Minibinder design against KY-like immunoglobulin-like domain-containing protein

The target is a KY-like immunoglobulin-like domain-containing protein from Chelicerata, possibly a single domain of it.

Target sequence: MGNIKLANIRVKRIHGFAKGFDYRPGHQFHPGEDITHAWNAVFIFGAWRLIDVTWGTGYTDHTGKFQRKLNEHFFLTDPEVLIWTHFPYCEMESNYSRWQLLDKPLKLDEFNALPKVTPFFFEYNLRIRSRPQNPVVFRFQTELKLTAHKPTRYKYKLYSVEDRENGALNNYVFCQLKEDRLLGSFAICPPTEGMYYFKVYARPEWQMYEDTTLKNVAIFLLECLKAKKHINPYPLHDVPWGPGQSFFDFKMKLINQVGPVIVTWGGKRKLTVETASVMLITQQLFDSNGKEMDTRGIISREDSDTRISFTITPPRIGYYKFLIFGIPKPKLKGKWRLPLLASFLIDCKLTKNPSDDDPYNSNNKKDTKKKKMRIPTVR

Starting binder sequence: MEIFTKSNWKEQLEEAMQEGAEKNGWTDDQLWDAAGKIIDVYQNAEDDDEYRLDPTEDGLKITKL

A model of the two together, with the target as the first chain:
């Protein structure tokens, strides 16, 4: 019958560890440590459901002041979501892990291994595909992967735990989208040994019409045990490399390029893009230091009704950032925009100047040593 | 109405196009032509070149300063 008495709702008070305001990424909770939080399970609608009234009605900001704000994330939350921040722990009660309400309860070490995430992480249906670690411990380089149900825009920041004020180390991160733009891949190669924060910001592409601000979804603590001896940092870039959302919205396709890295070998490198209609296109080129370069003499373009071909001849060995902007013929409603279509990393392995790369230009002697040049596969 | 340079080219392009659309009632062809003219200026400008973009009822007027 539909007449349920609210005064008879069964309630369990749950005690345990929580990743709240004072939680620092990488902190490890241990058996016998003082518990930090309490919340509830309630028996309603034929099942136990989880609720955190304290976190659901406000939060303490970074200055220590309480801010009153309703956060529905903490009311009847999916047990697989709440476990990321709330770990039931009680030494006095047997089988206390049952209060996780999971078919396969996490162990404390597994809870500790989960990175710090925000409610936006779950709201945007993000998942971490990388093996969970906290901190993420690695030598030389690591790769973090986030998946989403729908195309998602990312930004990110890498910075040293001990030297936050010298700004972002994004030159040591390569972000790209894979699997039809549903997988965000972050390759991270820090310049020195030590501890780093890697912050990820995101927003679903379908939400960008209201507000372009990306929300912090995750914070990773990274421990680099040994840095690479020779690192060639990327041009500064805090969004994914490769074709962006507008590229796909305009039905554009890469014809002779796979992935966001254009490798050149001293000759002309042609990039061809198929278009659904005539496009108005322009480009920018930046060197590895972020200085904009004059593209005349380096990048030429041939356009047709259905194709745009760029011919690229970089003047020096190293990295470049190549940006393409454009639209099809405009149909005006709202604010006029010239969107970024794609961001390519150009990796110039050789130049047209043979004296820099020619093994026979040694002024000391003839060198007949076979030197196999590793030519990376273009993807 | 800011002065157009290579460093602010995209913002100034978008502002000029918006003014042409809203204030001057440009047609789709006028919008297309104006955007193309600004892009041509950008692609051929030196770093310290300055231009004024003037949307009019007849299209975009560009003056090098």
């Amino acid at each position: 019958m539909g007449n349920i008495k609210l005064a008879n709702i069964r309630v369990k008070r749950i005690h345990g560890f929580a990743k709240g305001f004072d939680y620092r990424p990488g902190h490890q909770f241990h058996p016998g440590e003082d518990i930090t939080h309490a919340w509830n399970a309630v028996f309603i609608f034929g099942a136990w459901r989880l609720i955190d009234v304290t976190w659901g009605t406000g939060y303490t900001d970074h200055t220590g002041k309480f801010q009153r704000k309703l956060n529905e994330h903490f009311f009847l939350t999916d047990p697989e979501v709440l476990i990321w921040t709330h770990f039931p722990y009680c030494e006095m009660e047997s089988n206390y892990s049952r209060w996780q309400l999971l078919d396969k309860p996490l162990k404390l070490d597994e809870f500790n291994a989960l990175p710090k995430v925000t409610p936006f992480f779950f709201e945007y249906n993000l998942r971490i595909r990388s093996r969970p670690q906290n901190p993420v411990v690695f030598r030389f380089q690591t790769e973090l992967k986030l998946t989403a149900h729908k195309p998602t825009r990312y930004k990110y920041k890498l910075y040293s735990v001990e030297d936050r004020e010298n700004g972002a180390l994004n030159n040591y991160v390569f972000c790209q989208l894979k699997e039809d733009r549903l997988l965000g891949s972050f390759a991270i190669c820090p310049p020195t040994e030590g501890m780093y924060y890697f912050k990820v910001y995101a927003r679903p592409e379908w939400q960008m019409y209201e507000d372009t601000t990306l929300k912090n979804v995750a914070i990773f603590l990274l421990e680099c045990l040994k840095a690479k001896k020779h690192i060639n940092p990327y041009p500064l870039h805090d969004v994914p490399w490769g074709p962006g959302q507008s590229f796909f919205d305009f039905k554009m396709k890469l014809i002779n390029q796979v992935g966001p890295v254009i490798v050149t070998w001293g000759g002309k490198r042609k990039l061809t893009v198929e278009t659904a209609s005539v496009m108005l296109i322009t480009q920018q080129l930046f060197d590895s230091n972020g200085k904009e370069m004059d593209t005349r003499g380096i990048i030429s373009r041939e356009d047709s009704d259905t194709r745009i071909s760029f011919t690229i001849t970089p003047p020096r060995i190293g990295y470049y950032k190549f940006l393409i902007f454009g639209i099809p013929k405009p149909k005006l409603k709202g604010k006029w925009r010239l969107p970024l279509l794609a961001s390519f990393l150009i990796d110039c392995k050789l130049t047209k100047n043979p004296s820099d790369d020619d093994p026979y230009n040694s002024n000391n002697k003839k060198d007949t040593k076979k030197k196999k040049m590793r030519i990376p596969t273009v993807r | 109405m800011e002065i157009f340079t290579k460093s602010n080219w995209k913002e100034q392009l978008e502002e000029a196009m918006q003014e042409g659309a809203e204030k001057n009632g440009w047609t789709d062809d006028q919008l297309w032509d104006a955007a193309g003219k600004i892009i041509d200026v950008y692609q051929n400008a030196e770093d310290d070149d300055e231009y004024r973009l003037d949307p009019t009822e007849d299209g975009l007027k560009i003056t090098k300063l």

All structures and effects on binding described here come from computational prediction, not measurement.

The first design makes the change E14K in the starting binder, which serves as the reference until a better design replaces it. E14, in the binder's first helix, lies against target R337 and hydrogen bonds to the backbone of target L338. When E14K is modeled, the complex is greatly destabilized. The binder has no reliable placement, so its new contacts cannot be read. Lysine probably fails to accept the backbone hydrogen bond, and it brings a positive charge next to R337.

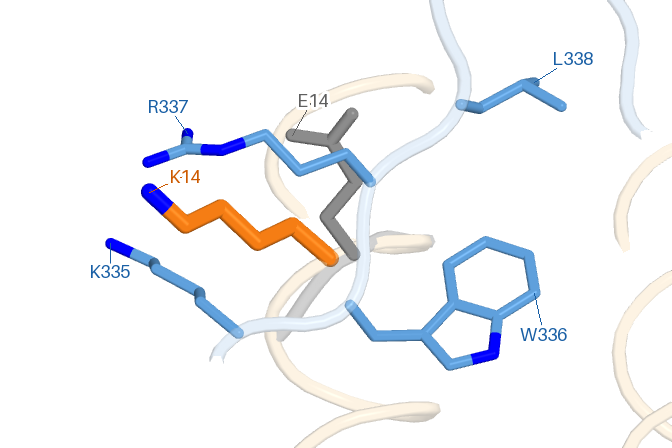
E14K overlaid on the reference pose near target K335, W336, R337 and L338, with the old side chain in gray, the new one in orange and target residues in blue. Throughout, dashed lines are the polar contacts of just the one model drawn; the discussion ignores those that don't recur across predictions.

In K6R+L31V, both old residues are marginal to the interface: loop residue K6 grazes target E292, and L31, in the second helix, grazes target P330, L332 and W336. Predicted affinity improves, and this design becomes the reference. R6 forms a salt bridge with E292, while V31 has no consistent contact. Packing around target K335 and W336 also rearranges, with binder A21 gaining contact and L13, Q18 and A35 losing some. Arginine's longer reach toward the carboxylate is a plausible cause, but the two changes cannot be credited separately.

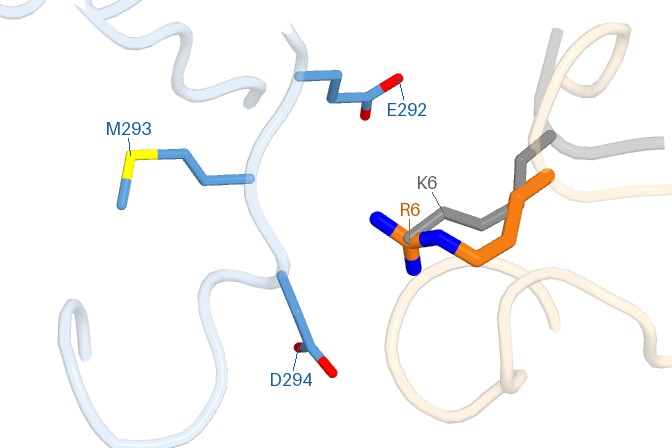
K6R with target E292, M293 and D294.

Q18N shortens a first-helix side chain that rests on target W336 in the reference. Carrying Q18N, the binder is predicted to interact more strongly than the reference does, and the change is kept. N18 touches both K335 and W336 of the target and hydrogen bonds to the W336 backbone. Binder V31 picks up target P330, while A21 leaves W336. The shorter amide seems better placed to meet the backbone of this target loop.

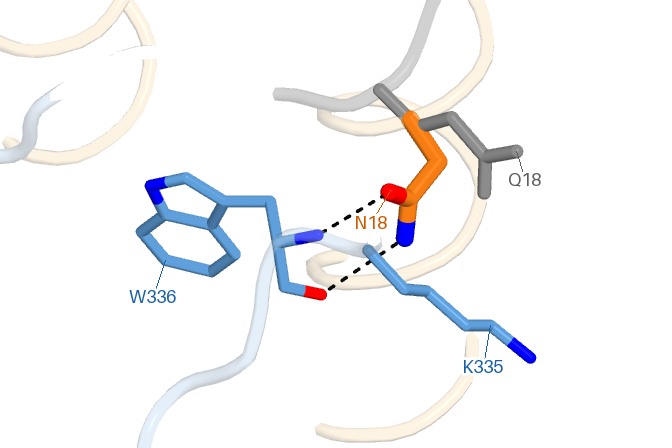
Q18N with target K335 and W336.

R6Y replaces the arginine that pairs with target E292. The change is predicted to be highly unfavorable for binding, and no dependable bound arrangement emerges. Losing the salt bridge may not be the whole reason, since the starting binder docks with a lysine that hardly reaches E292. Positive charge near this acidic loop may help in itself, or the aromatic ring may fit poorly.

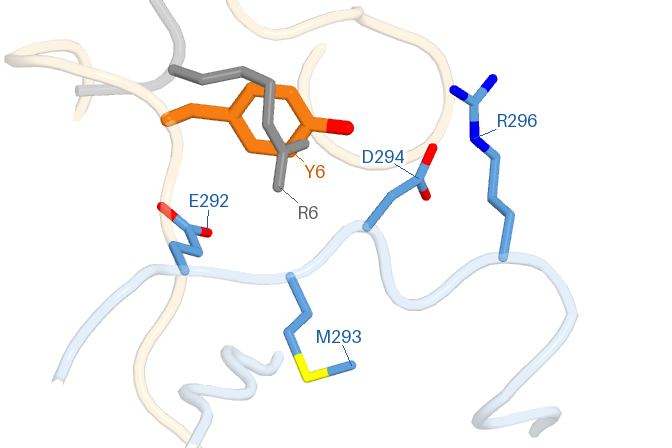
R6Y overlaid on the reference pose near target E292, M293, D294 and R296.

W9F alters a first-helix tryptophan that sits against target T282, Q284, F325 and L338. With W9F, the modeled complex is destabilized. F9 retains only T282, and binder Y42 loses its hydrogen bond to Q284. Contacts gained elsewhere, including a hydrogen bond from binder R6 to the target M293 backbone, do not compensate. The smaller ring probably cannot span the patch that the indole covers.

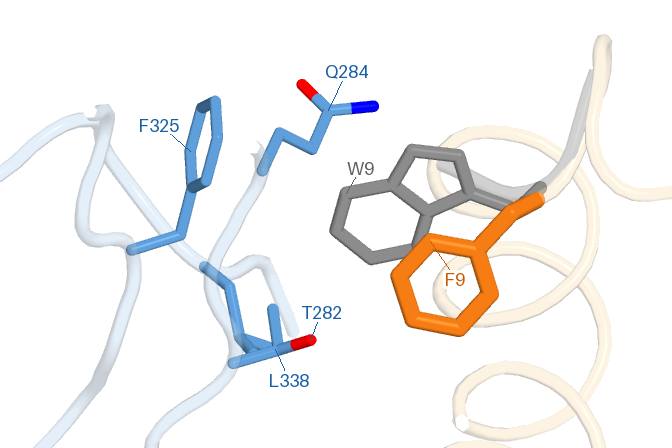
W9F with target T282, Q284, F325 and L338.

K10V changes the next binder residue, which lies along target F325 and L338 and hydrogen bonds to the L338 backbone. Computed affinity is sharply reduced, and the binder's position becomes uncertain. Valine is short and has no side-chain donor, so it likely replaces neither the packing nor the hydrogen bond. Its branched shape is also less suited to a helix.

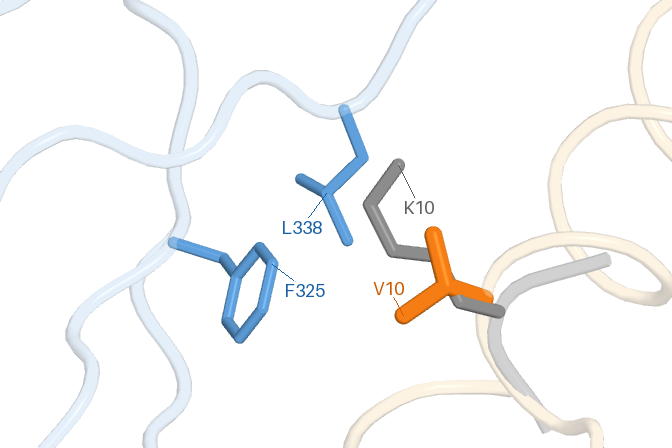
K10V overlaid on the reference pose near target F325 and L338.

N18W+E46Y introduces two aromatic residues. Binder N18 contacts target K335 and W336, including the backbone hydrogen bond, while loop residue E46 forms a salt bridge with target R296 and sits near the like-charged D294. With both changes, the predicted interaction is far weaker than that of the reference. There is no trustworthy pose to inspect. Tryptophan may crowd the target loop and tyrosine cannot keep the salt bridge, so either change could be responsible.

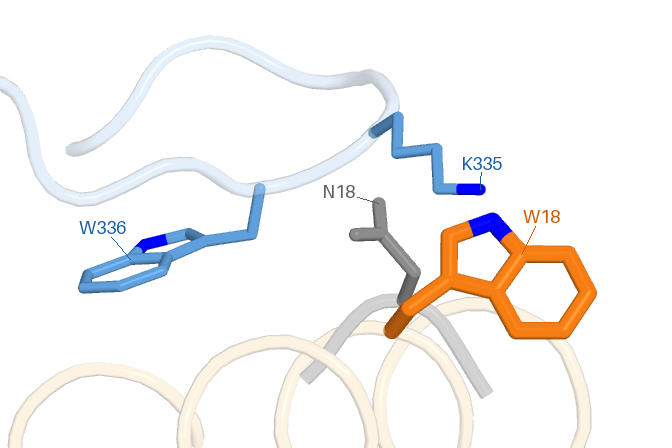
N18W overlaid on the reference pose near target K335 and W336.

N18S puts a smaller polar residue in place of the same asparagine, at target K335 and W336. N18S is predicted to be unfavorable for binding. Serine keeps the hydrogen bond to the W336 backbone but gives up the packing, and binder K10 and W32 lose packing against target L338 and P328, respectively. The hydrogen bond alone appears insufficient, and asparagine may have the size to supply both kinds of contact.

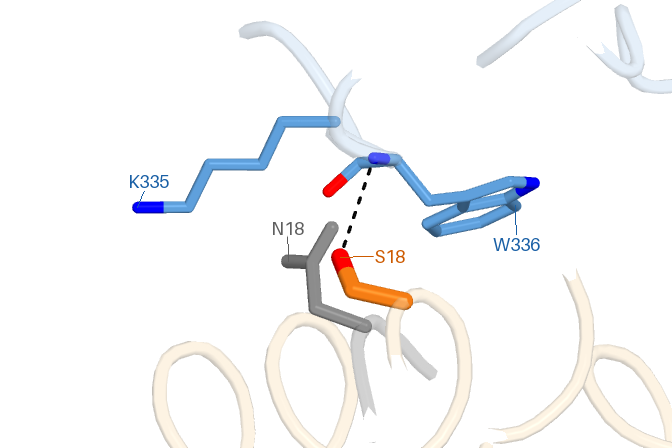
N18S with target K335 and W336.

I39L changes a second-helix residue that rests on L280 and T282 in a target strand. When I39L is modeled, the complex is stabilized, and the reference now carries K6R+Q18N+L31V+I39L. Leucine touches the same target residues, while binder K10 and V31 lose packing against target L338 and P330, respectively. The contacts do not explain the gain, though leucine's shape or its greater preference for helices may contribute.

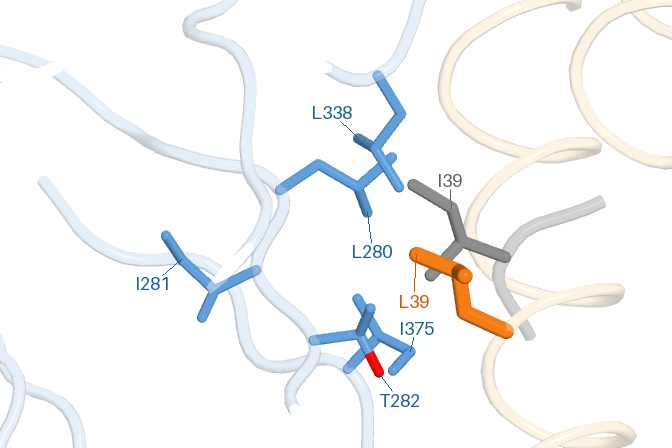
I39L with target L280, I281, T282, L338 and I375.

L39A trims that leucine, which covers target L280 and T282, to a methyl group. Predicted affinity drops steeply. Alanine only brushes those residues, and binder L13, E14 and A35 all lose contact with target W336. Since alanine also favors helices, the result suggests that position 39 needs hydrophobic bulk to seat the binder.

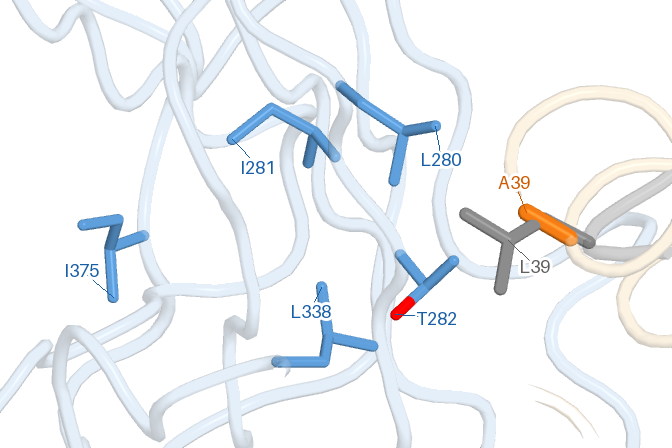
L39A with target L280, I281, T282, L338 and I375.

Q43W replaces a second-helix glutamine that hydrogen bonds to target T282, T295 and the backbone of Q283. Carrying Q43W, the binder is expected to hold the target far more weakly than the reference does. Tryptophan keeps a hydrogen bond to T282 but merely lies against Q283 and T295, and binder N44 loses its backbone hydrogen bond to target R296. This polar site seems to prefer a compact amide that can both donate and accept.

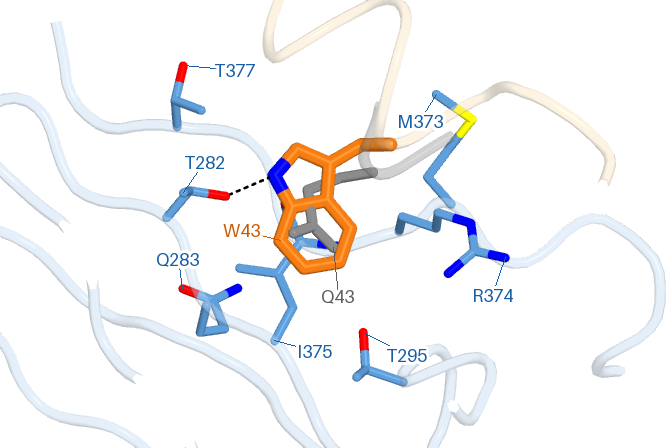
Q43W with nearby target residues, including T282, Q283 and T295.

N24Y+A35M changes N24, a first-helix residue with no lasting target contact, and A35, a second-helix residue that touches target W336. The pair is predicted to be strongly unfavorable for binding. Y24 stays off the target, while M35 reaches target L280 and I327 as well as W336. Binder M17 and A21 gain target L332 and K10 regains packing on L338, although V31 loses W336. The added contacts do not account for the loss. Methionine may wedge into a tight space, but an effect of tyrosine cannot be excluded.

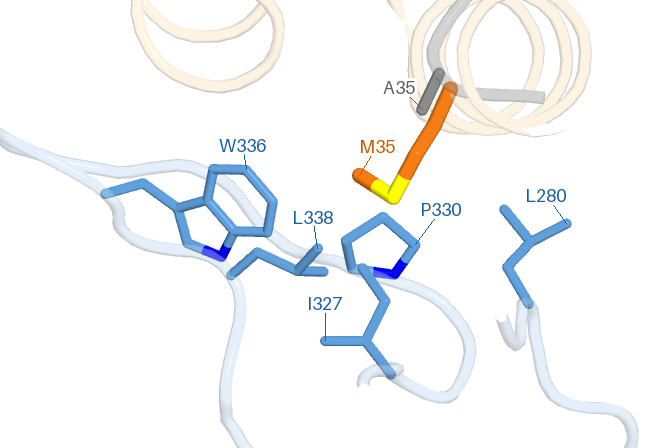
A35M with target L280, I327, P330, W336 and L338.

N18S+Q43R replaces two binder amides, N18 at target K335 and W336, and Q43 at target T282, Q283 and T295. The modeled complex is greatly destabilized. S18 again keeps only its backbone hydrogen bond. R43 loses the glutamine's hydrogen bonds and sits near target R301, and the bond from binder N44 to target R296 disappears. Charge repulsion probably adds to the cost already seen for N18S, although Q43R is not tested alone.

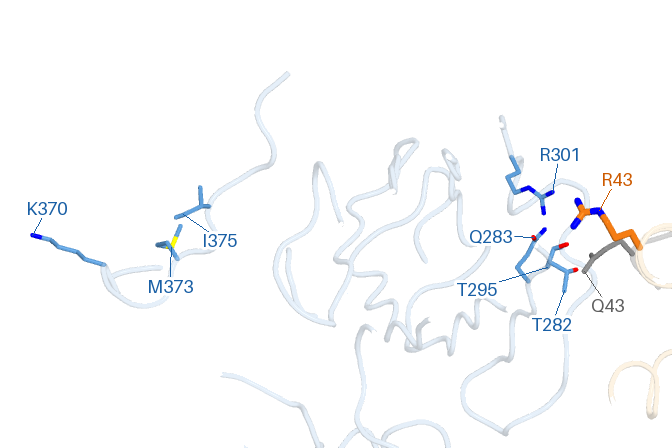
Q43R with nearby target residues, including T282, Q283, T295 and R301.

N44F changes a second-helix residue whose backbone hydrogen bonds to target R296. Affinity after N44F is predicted to be reduced. F44 makes only glancing contact with R296 and the binder shifts, so that its L13, E14 and A35 leave target W336 while D28 moves onto it. Because the lost hydrogen bond involves the backbone, the ring probably acts indirectly by altering how the helix sits.

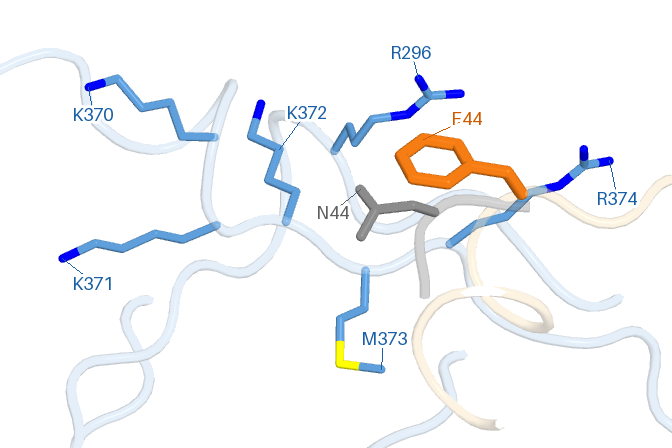
N44F with target R296 and K370 through R374.

R6M+E14N removes two charges from the binder. R6 pairs with target E292, and E14 lies against target W336 and R337 while hydrogen bonding to the L338 backbone. The computed interaction is far weaker than that of the reference, and the binder finds no well-defined position. Methionine cannot form the salt bridge, and asparagine may be too short for the backbone bond. Both ideas fit the earlier single changes at these positions, but their shares are unknown.

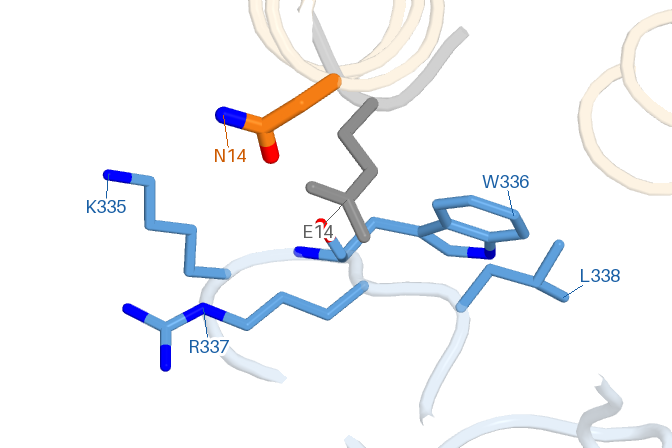
E14N overlaid on the reference pose near target K335, W336, R337 and L338.

E14Y+L39N changes the same glutamate, at target W336 through L338, together with the leucine on target L280 and T282. The combination is predicted to be very unfavorable for binding. Its placement is too uncertain to assign contacts. Tyrosine removes the negative charge beside R337, and asparagine puts a polar group against L280, so either or both may do the damage.

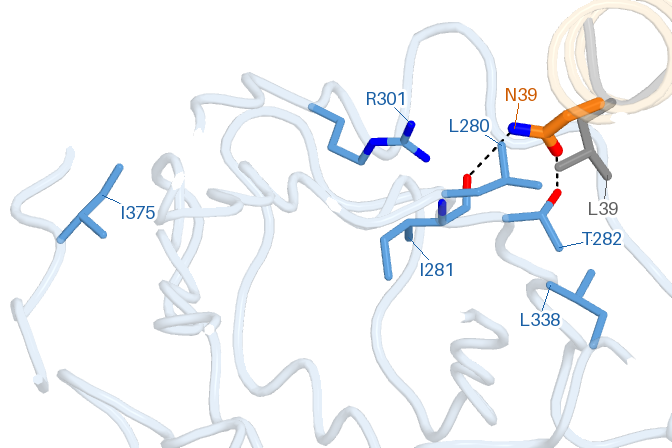
L39N with target L280, I281, T282, R301, L338 and I375.

The best design overall is K6R+Q18N+L31V+I39L. It is predicted to bind far better than the starting binder, and its interface is modeled with confidence.

Final binder sequence: MEIFTRSNWKEQLEEAMNEGAEKNGWTDDQVWDAAGKILDVYQNAEDDDEYRLDPTEDGLKITKL

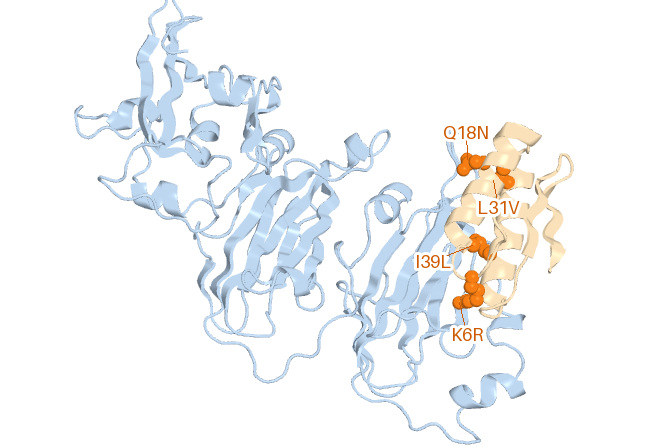
The whole final complex, with the target in pale blue, the binder in pale orange and side chains that differ from the start as orange spheres.

The predictions favor a binder whose first helix follows the target loop from K335 to L338. That means a large aromatic at W9, a long hydrogen bond donor at K10, an acid at E14 and a short amide at N18, with the last three bonding to the loop's backbone. On the second helix, they favor leucine at 39 over target L280 and T282, and glutamine at 43 for the neighboring polar site. Position 6 appears to want a positive residue facing target E292, with arginine forming the salt bridge. Binder L13, M17 and W32 add packing, Y42 adds hydrogen bonds and D29 pairs with target K329, but these positions are not varied.

The predictions argue against shrinking binder positions 9, 10, 18 or 39, reversing the charge at 14, or placing aromatic rings at 6, 43 or 44. A positive charge near target R301 and extra bulk at binder position 35 are also suspect, though that evidence comes only from paired changes. On this surface, well-matched side-chain size and intact polar contacts appear to matter more for predicted binding than touching additional target residues.